Designing a minibinder against a Planctomycetota sigma factor

The target is an RNA polymerase sigma factor from a Planctomycetota bacterium, possibly just one domain of it: MSDNDHRLMERIRDGGDDVQAAMVELVERFQNELVGFFYHLCWDQLVAEELVQDVFVNVFRSRARYQPTAKVRTFLYRIAHNLWIDHIRRRKHHLSLDAEMGERSLRLMDVLRAPGDGDPENANRDATVRTRIQDAVDALPEGQREVFVLANNHGMKYQEIGEVLGIPEGTVKSRMHNAVRCLRDDLQDLLES

The starting design is a 63-residue helical minibinder: MKTFLERFKEALETGGPEEAKRVLEDLYRDNGFEPSEDELRILFEIAKVWFADLDEILERRRR

A model of the two together, with the target as the first chain:
Amino acid sequence: MSDNDHRLMERIRDGGDDVQAAMVELVERFQNELVGFFYHLCWDQLVAEELVQDVFVNVFRSRARYQPTAKVRTFLYRIAHNLWIDHIRRRKHHLSLDAEMGERSLRLMDVLRAPGDGDPENANRDATVRTRIQDAVDALPEGQREVFVLANNHGMKYQEIGEVLGIPEGTVKSRMHNAVRCLRDDLQDLLES
Amino acid sequence: MKTFLERFKEALETGGPEEAKRVLEDLYRDNGFEPSEDELRILFEIAKVWFADLDEILERRRR
Repeated sequence: MSDNDHRLMERIRDGGDDVQAAMVELVERFQNELVGFFYHLCWDQLVAEELVQDVFVNVFRSRARYQPTAKVRTFLYRIAHNLWIDHIRRRKHHLSLDAEMGERSLRLMDVLRAPGDGDPENANRDATVRTRIQDAVDALPEGQREVFVLANNHGMKYQEIGEVLGIPEGTVKSRMHNAVRCLRDDLQDLLES
Repeated sequence: MKTFLERFKEALETGGPEEAKRVLEDLYRDNGFEPSEDELRILFEIAKVWFADLDEILERRRR
């Protein structure tokens, strides 16, 4: 939590010749953690990269609304959350069976699911464990999933998660408890060996 | 700037699985959440997957 970040947003908000340099600095500081946030929500690096670009476009467009009392990170993740919600709403309209035939086609990545020919059994087991974890996280209700990702990717305090998501801290705590319980119940067979 | 996952990775590398589990448990306790033993074991398996994903992504971005 740095005064430099606060001053960075003021440089972006106030305009002038410095805006481009300030935006580059903001991107450099936050792009990697934002990629991680979106990636663990969608499991697609290309989609995550596109959403991160949208975050910074929105930061620029929303700069006059930045309140100096808010943390820059909280401001960024509020935009990221809103873009994620818009993204999944658009995905519901595009659901794979609703699209024209070409949109449902097998993707090359589905054909190449196993990395490398003749891959070791260890690689196959690791891919299975990863898929089980991915499916379990994807099965969480959306509010629980975002809380889990924010808590695990960044060690974010529940108060800040509440500010990002616009919910009370008590709701963050209960969503985290429910998420962890669901994941344990869903994945407990991974613990047997 | 050290993220939680960077601290977890460091603990794995320097102190092995038990140190890394302790880092996870301490993080949750700082927020007032105390996972059960089974919950912590699951969270540890998930954290290992999270690390592999993020390390791979960050490697690709450096190119």

Its third helix lies along the target, setting L43, I46 and W50 against a largely hydrophobic surface around target F148, and ending beside the target's polar Q31, N32 and Q45. Its second helix meets the target from N152 to Y158. No affinity measurements stand behind what follows, and every structure and outcome is a prediction. Each mutant carries a single change to the binder and is compared with the current lead, the best design so far.

1. Is the design predicted to be a worse binder after L54→H? No, it is predicted to bind better. In the third helix, leucine rests against target G36 and H40, whereas histidine only grazes target N32. Farther away, binder T3 reaches target H154, and the backbones of binder F4 and L5 hydrogen-bond to target H154 and N153. The histidine's own contacts do not explain the gain, which may come from a shift that engages the binder's N-terminus. This mutant becomes the current lead.

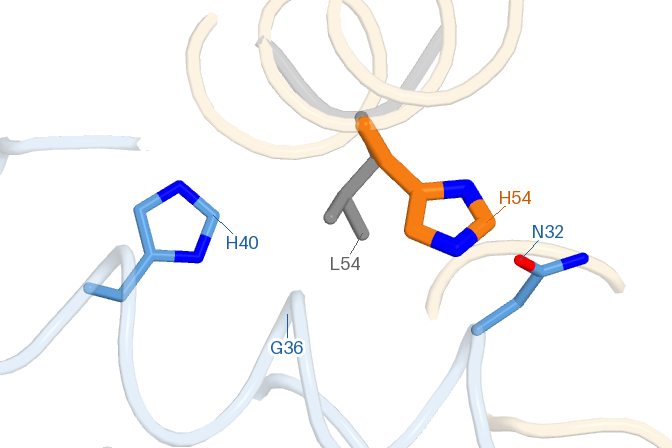
L54→H near target N32, G36 and H40, with the old side chain in gray, the new one in orange and target residues in blue. Throughout, dashed lines are the polar contacts of just the one model drawn; only those that persist from model to model count as bonds in the text.

2. Which way does R61→K shift the predicted affinity? Downward. Near the end of the third helix, arginine hydrogen-bonds to target Q31 and N32 and forms a salt bridge with target E49. Lysine keeps only the bond to Q31, and the new N-terminal contacts go too. The charge is the same, so the difference probably lies in arginine's broad guanidinium group, which can serve several partners at once.

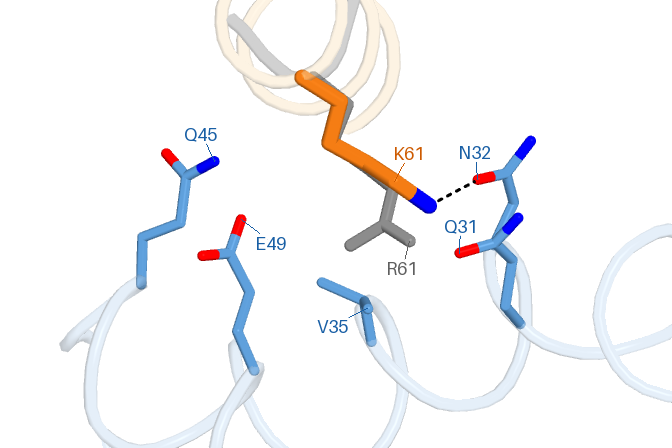
R61→K with target Q31, N32, V35, Q45 and E49.

3. Does N31→R make for a better or a worse binder? A worse one, by prediction. This second-helix asparagine lies against target Y158 and hydrogen-bonds to its backbone. Arginine still touches Y158 but bonds to the backbone of target G155 instead. Binder L27 loses G155, and binder F4 and L5 lose backbone bonds to target H154 and N153. The longer side chain seems to disturb its neighbours.

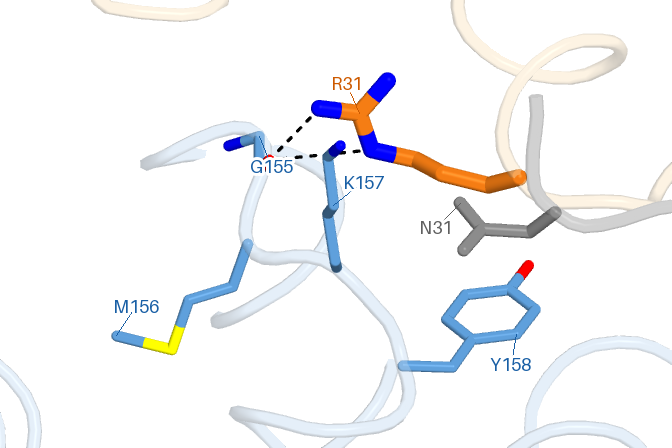
N31→R with target G155, M156, K157 and Y158.

4. Is the R60→E mutant likely to gain or lose affinity? It is predicted to lose. Late in the third helix, arginine lies against target Q45 and hydrogen-bonds to it, while glutamate scarcely reaches it. The lost contact may be responsible, or a negative charge may be unwelcome so near target E49.

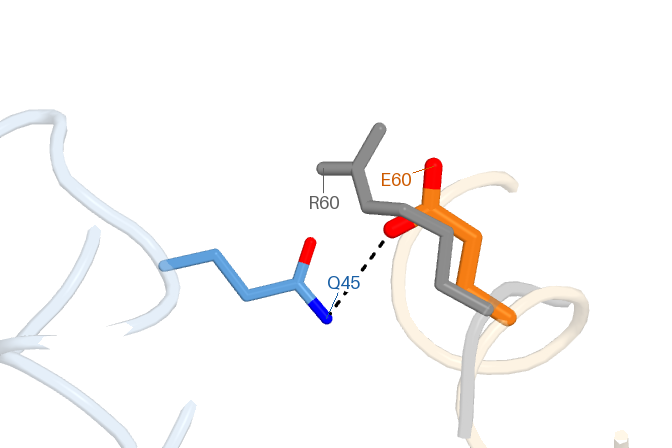
R60→E beside target Q45.

5. Does F4→W weaken or strengthen the modelled grip? It weakens it. At the start of the first helix, phenylalanine sits against target N152 while its backbone pairs with target N153 and H154. Tryptophan touches N152 and H154 and bonds to the backbone of N152 and N153, but binder T3 and L5 lose their hold on this stretch. The larger ring probably pushes the N-terminus out of position, and new bonds elsewhere do not compensate.

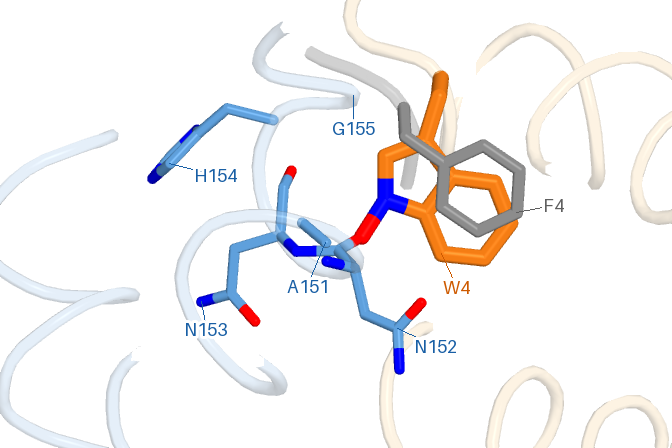
F4→W with target A151 through G155.

6. Does T3→I leave a worse binder than the current lead? No, it is expected to bind better. Just ahead of the first helix, threonine touches target H154. Isoleucine keeps that contact and also reaches target E33. Its larger, nonpolar side chain plausibly covers more of the histidine ring and the carbon stem of the glutamate. This mutant, carrying I3 and H54, is now the current lead.

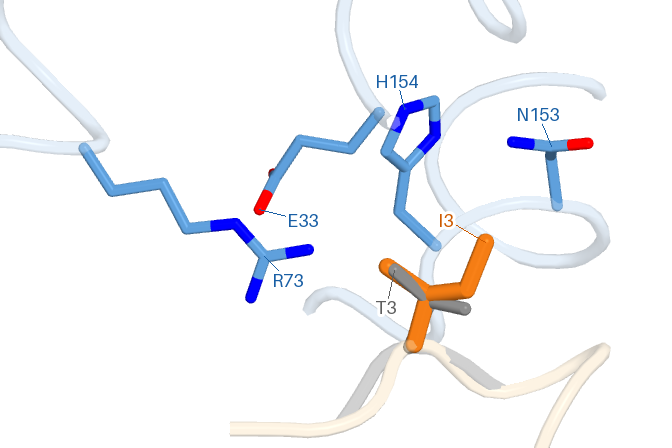
T3→I with target E33, R73, N153 and H154.

7. In which direction does D38→F move affinity? In neither, as far as the prediction goes. Early in the third helix, aspartate lies against target R184 and L191. Phenylalanine adds target Q188, but binder R41 loses its bond to the backbone of L191, and binder I42 loses target L183. Gains and losses may cancel, and the lead keeps D38.

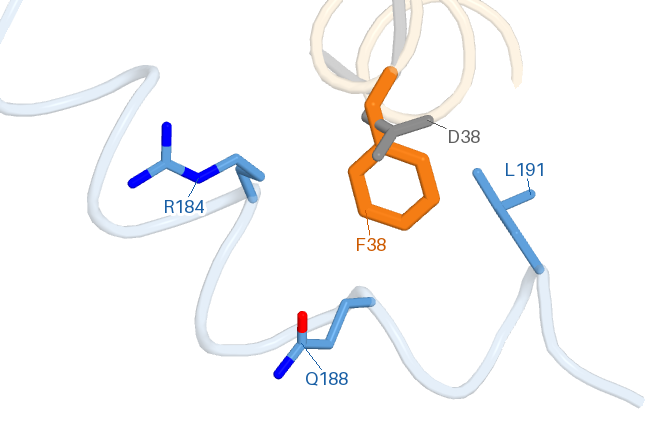
D38→F with target R184, Q188 and L191.

8. Is the binder better or worse for F33→M? Neither; it is predicted to stay comparable. From the loop after the second helix, phenylalanine covers target M176, H177 and V180. Methionine keeps the first two and trades V180 for target Y158. A flexible hydrophobic chain apparently serves as well as the ring, and F33 stays.

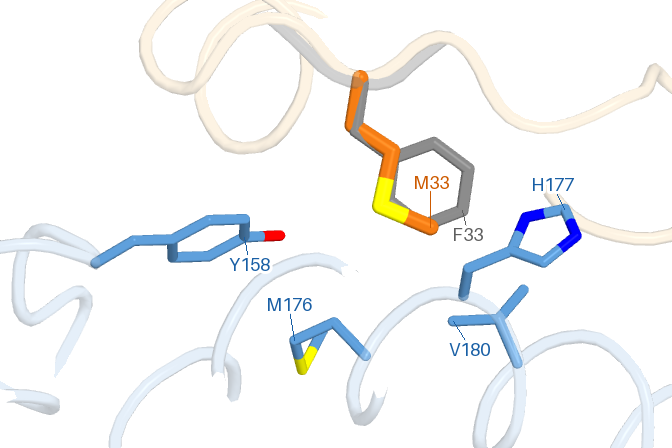
F33→M with target Y158, M176, H177 and V180.

9. Should we expect A47→N to gain or lose affinity? Neither; predicted affinity holds. This third-helix alanine has no lasting contact with the target. Asparagine hydrogen-bonds to target N152, but binder F4 loses its contact with N152 and its backbone bond to target H154. The new bond may simply replace what it displaces, and the change is not kept.

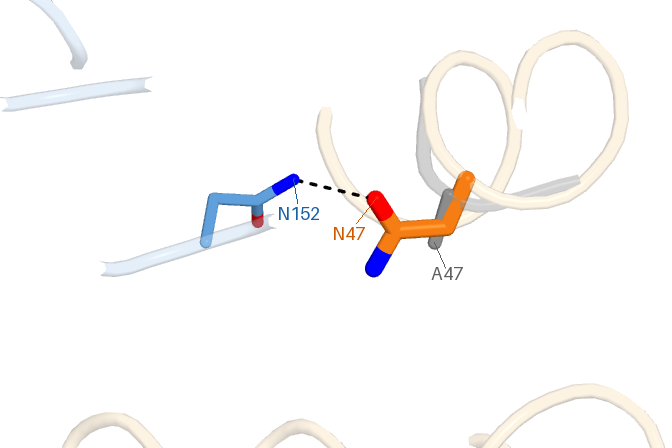
A47→N beside target N152.

10. Does F4→Q tighten or loosen the grip? It is predicted to loosen it greatly. Phenylalanine's contact with target N152 and its backbone pairing with N153 and H154 give way to a contact with target G155 alone. Binder I3 and L5 let go of H154 and N153 as well. With tryptophan also worse, the inference is that a ring of phenylalanine's size seats the whole N-terminus, and a flexible polar chain cannot.

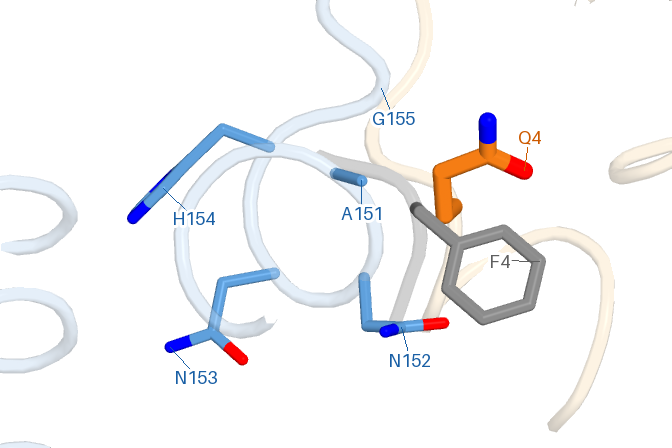
F4→Q with target A151 through G155.

11. Is the mutant with H54→Y a worse binder? No, it is predicted to bind about the same. In the current lead, histidine makes no sustained target contact. Tyrosine reaches target N32 and G36, while binder L27 loses target N152. Direct contact from this position seems to count for little, which fits an indirect benefit from replacing the original leucine. H54 stays.

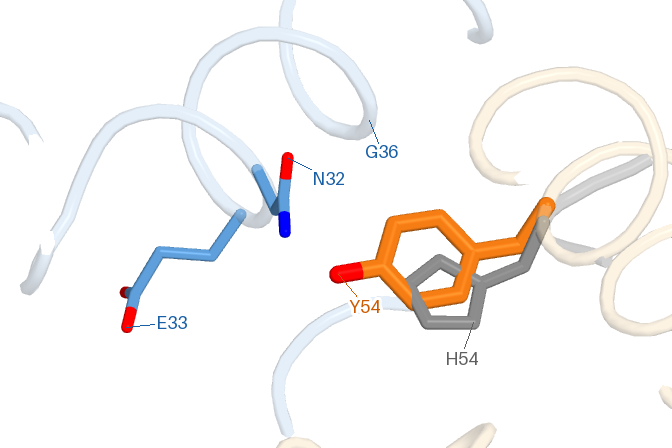
H54→Y with target N32, E33 and G36.

12. Where does N31→K send the predicted affinity? Steeply downward. Lysine touches target A151 and Y158, but its hydrogen bond goes to the backbone of target M156 rather than that of Y158. Binder F4 and L27 both lose target N152, and F4 loses its backbone bond to target H154. As with arginine, a long, positive side chain seems to fit poorly where the short, neutral amide sits, perhaps partly because target K157 is close.

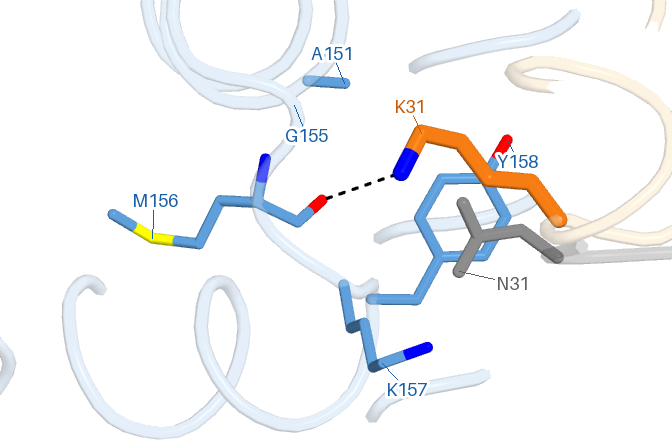
N31→K with target A151, G155, M156, K157 and Y158.

13. Does V49→W give a better binder or a worse one? The prediction is a worse one. Midway along the third helix, valine nestles against target R130 and I133. Tryptophan keeps I133 but leaves R130 for target D126 and V129. Binder F4 and W50 lose target N152, and binder Y28 loses target V180. The bulky ring may nudge the binder off its seat.

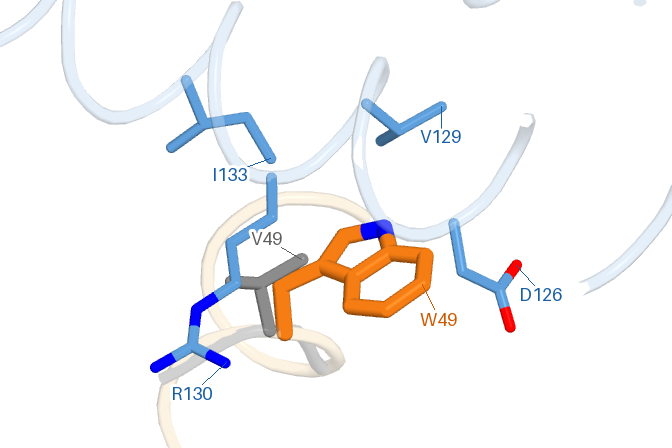
V49→W with target D126, V129, R130 and I133.

14. Is affinity likely to be gained or lost with L58→I? Neither, according to the prediction. Toward the end of the third helix, both side chains rest on target N32. They match in size and hydrophobicity, and the site appears indifferent to where the chain branches. The lead keeps L58.

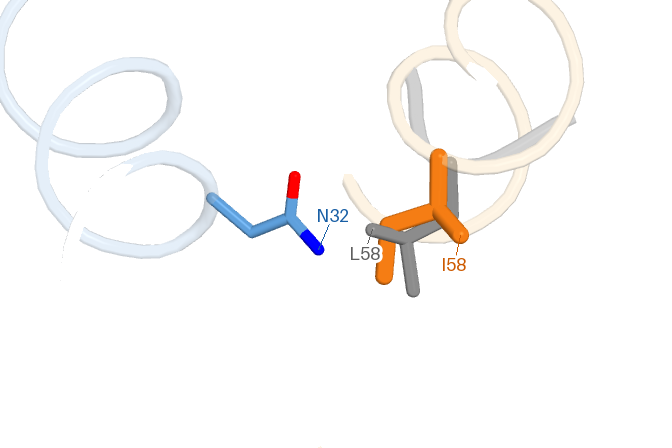
L58→I beside target N32.

15. Does R60→Y weaken or strengthen the hold on the target? The modelled hold is essentially unchanged. Tyrosine gives up arginine's hydrogen bond to target Q45 but still lies against that residue. So neither the bond nor the positive charge appears essential, and glutamate's drop more likely reflects poor contact or its negative charge. R60 stays.

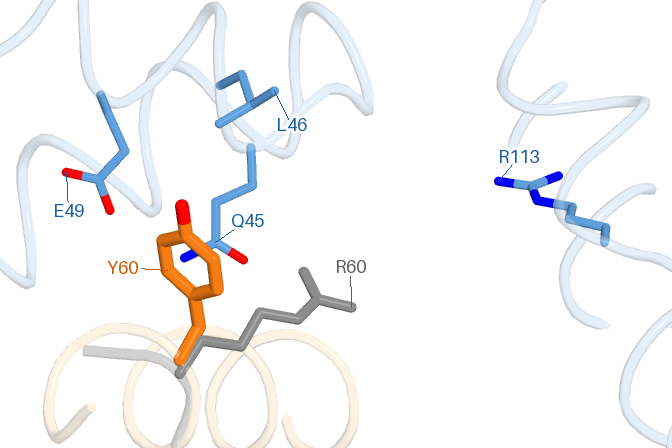
R60→Y with target Q45, L46, E49 and R113.

16. Is the binder any worse after D38→W? No, its predicted binding is about the same. Like phenylalanine, tryptophan keeps aspartate's contacts with target R184 and L191 and adds target Q188. A small acid and two large rings all fare alike, suggesting a roomy edge where extra surface earns little. The change is not carried forward.

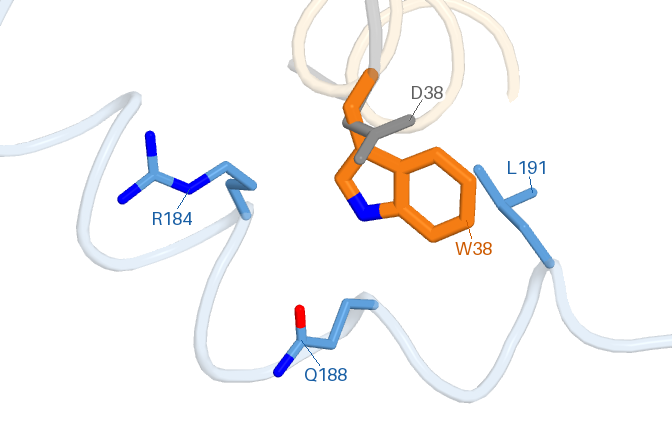
D38→W with target R184, Q188 and L191.

17. Which way does affinity go with L27→V? It is predicted to fall sharply. From the second helix, leucine presses against target N152 and G155. The shorter valine only brushes target A151 and G155, and binder Y28 loses target V180. Leucine's reach probably fills a space that valine leaves open, and valine is also less suited to a helix. L27 stays.

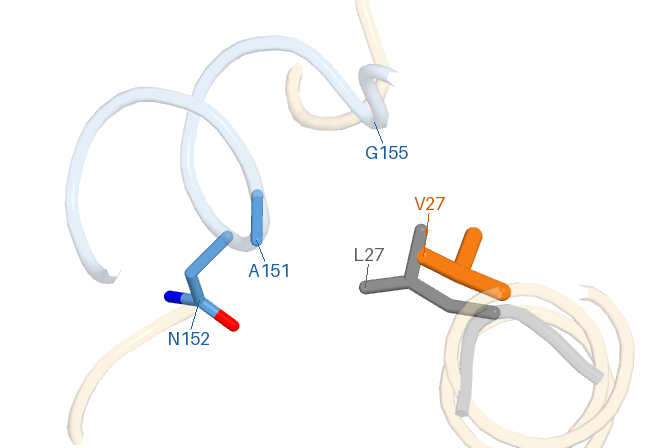
L27→V with target A151, N152 and G155.

The best design overall carries L54→H and T3→I, and is predicted to bind better than the start, with a confidently modelled interface: MKIFLERFKEALETGGPEEAKRVLEDLYRDNGFEPSEDELRILFEIAKVWFADHDEILERRRR

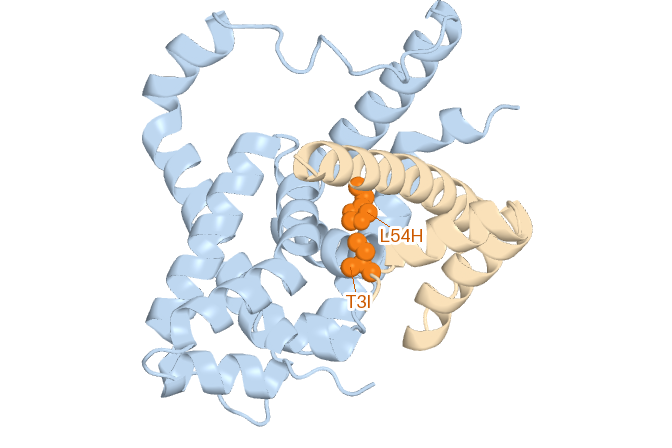
The final complex, with the target in pale blue, the binder in pale orange and the side chains that differ from the start as orange spheres.

What, then, does this target want from a binder? The predictions favor a close fit along target N152 to Y158, where changes cost the most. That means phenylalanine at binder position 4, leucine at 27 and a short, neutral asparagine at 31, with isoleucine at 3 and the N-terminal backbone paired with target N153 and H154.

Along the third helix, they favor compact valine at 49, histidine or tyrosine over leucine at 54, a side chain at 60 that reaches target Q45, and arginine at 61 to link target Q31, N32 and E49. Binder I42, L43, I46 and W50 form the modelled hydrophobic centre, and D53 pairs with target H40 and R130, though none of these is varied here. Binder positions 33, 38, 47 and 58 accept the alternatives tried without a predicted gain.

The predictions argue against tryptophan or glutamine at 4, a shorter side chain at 27, long positive ones at 31, bulk at 49, glutamate at 60 and lysine at 61.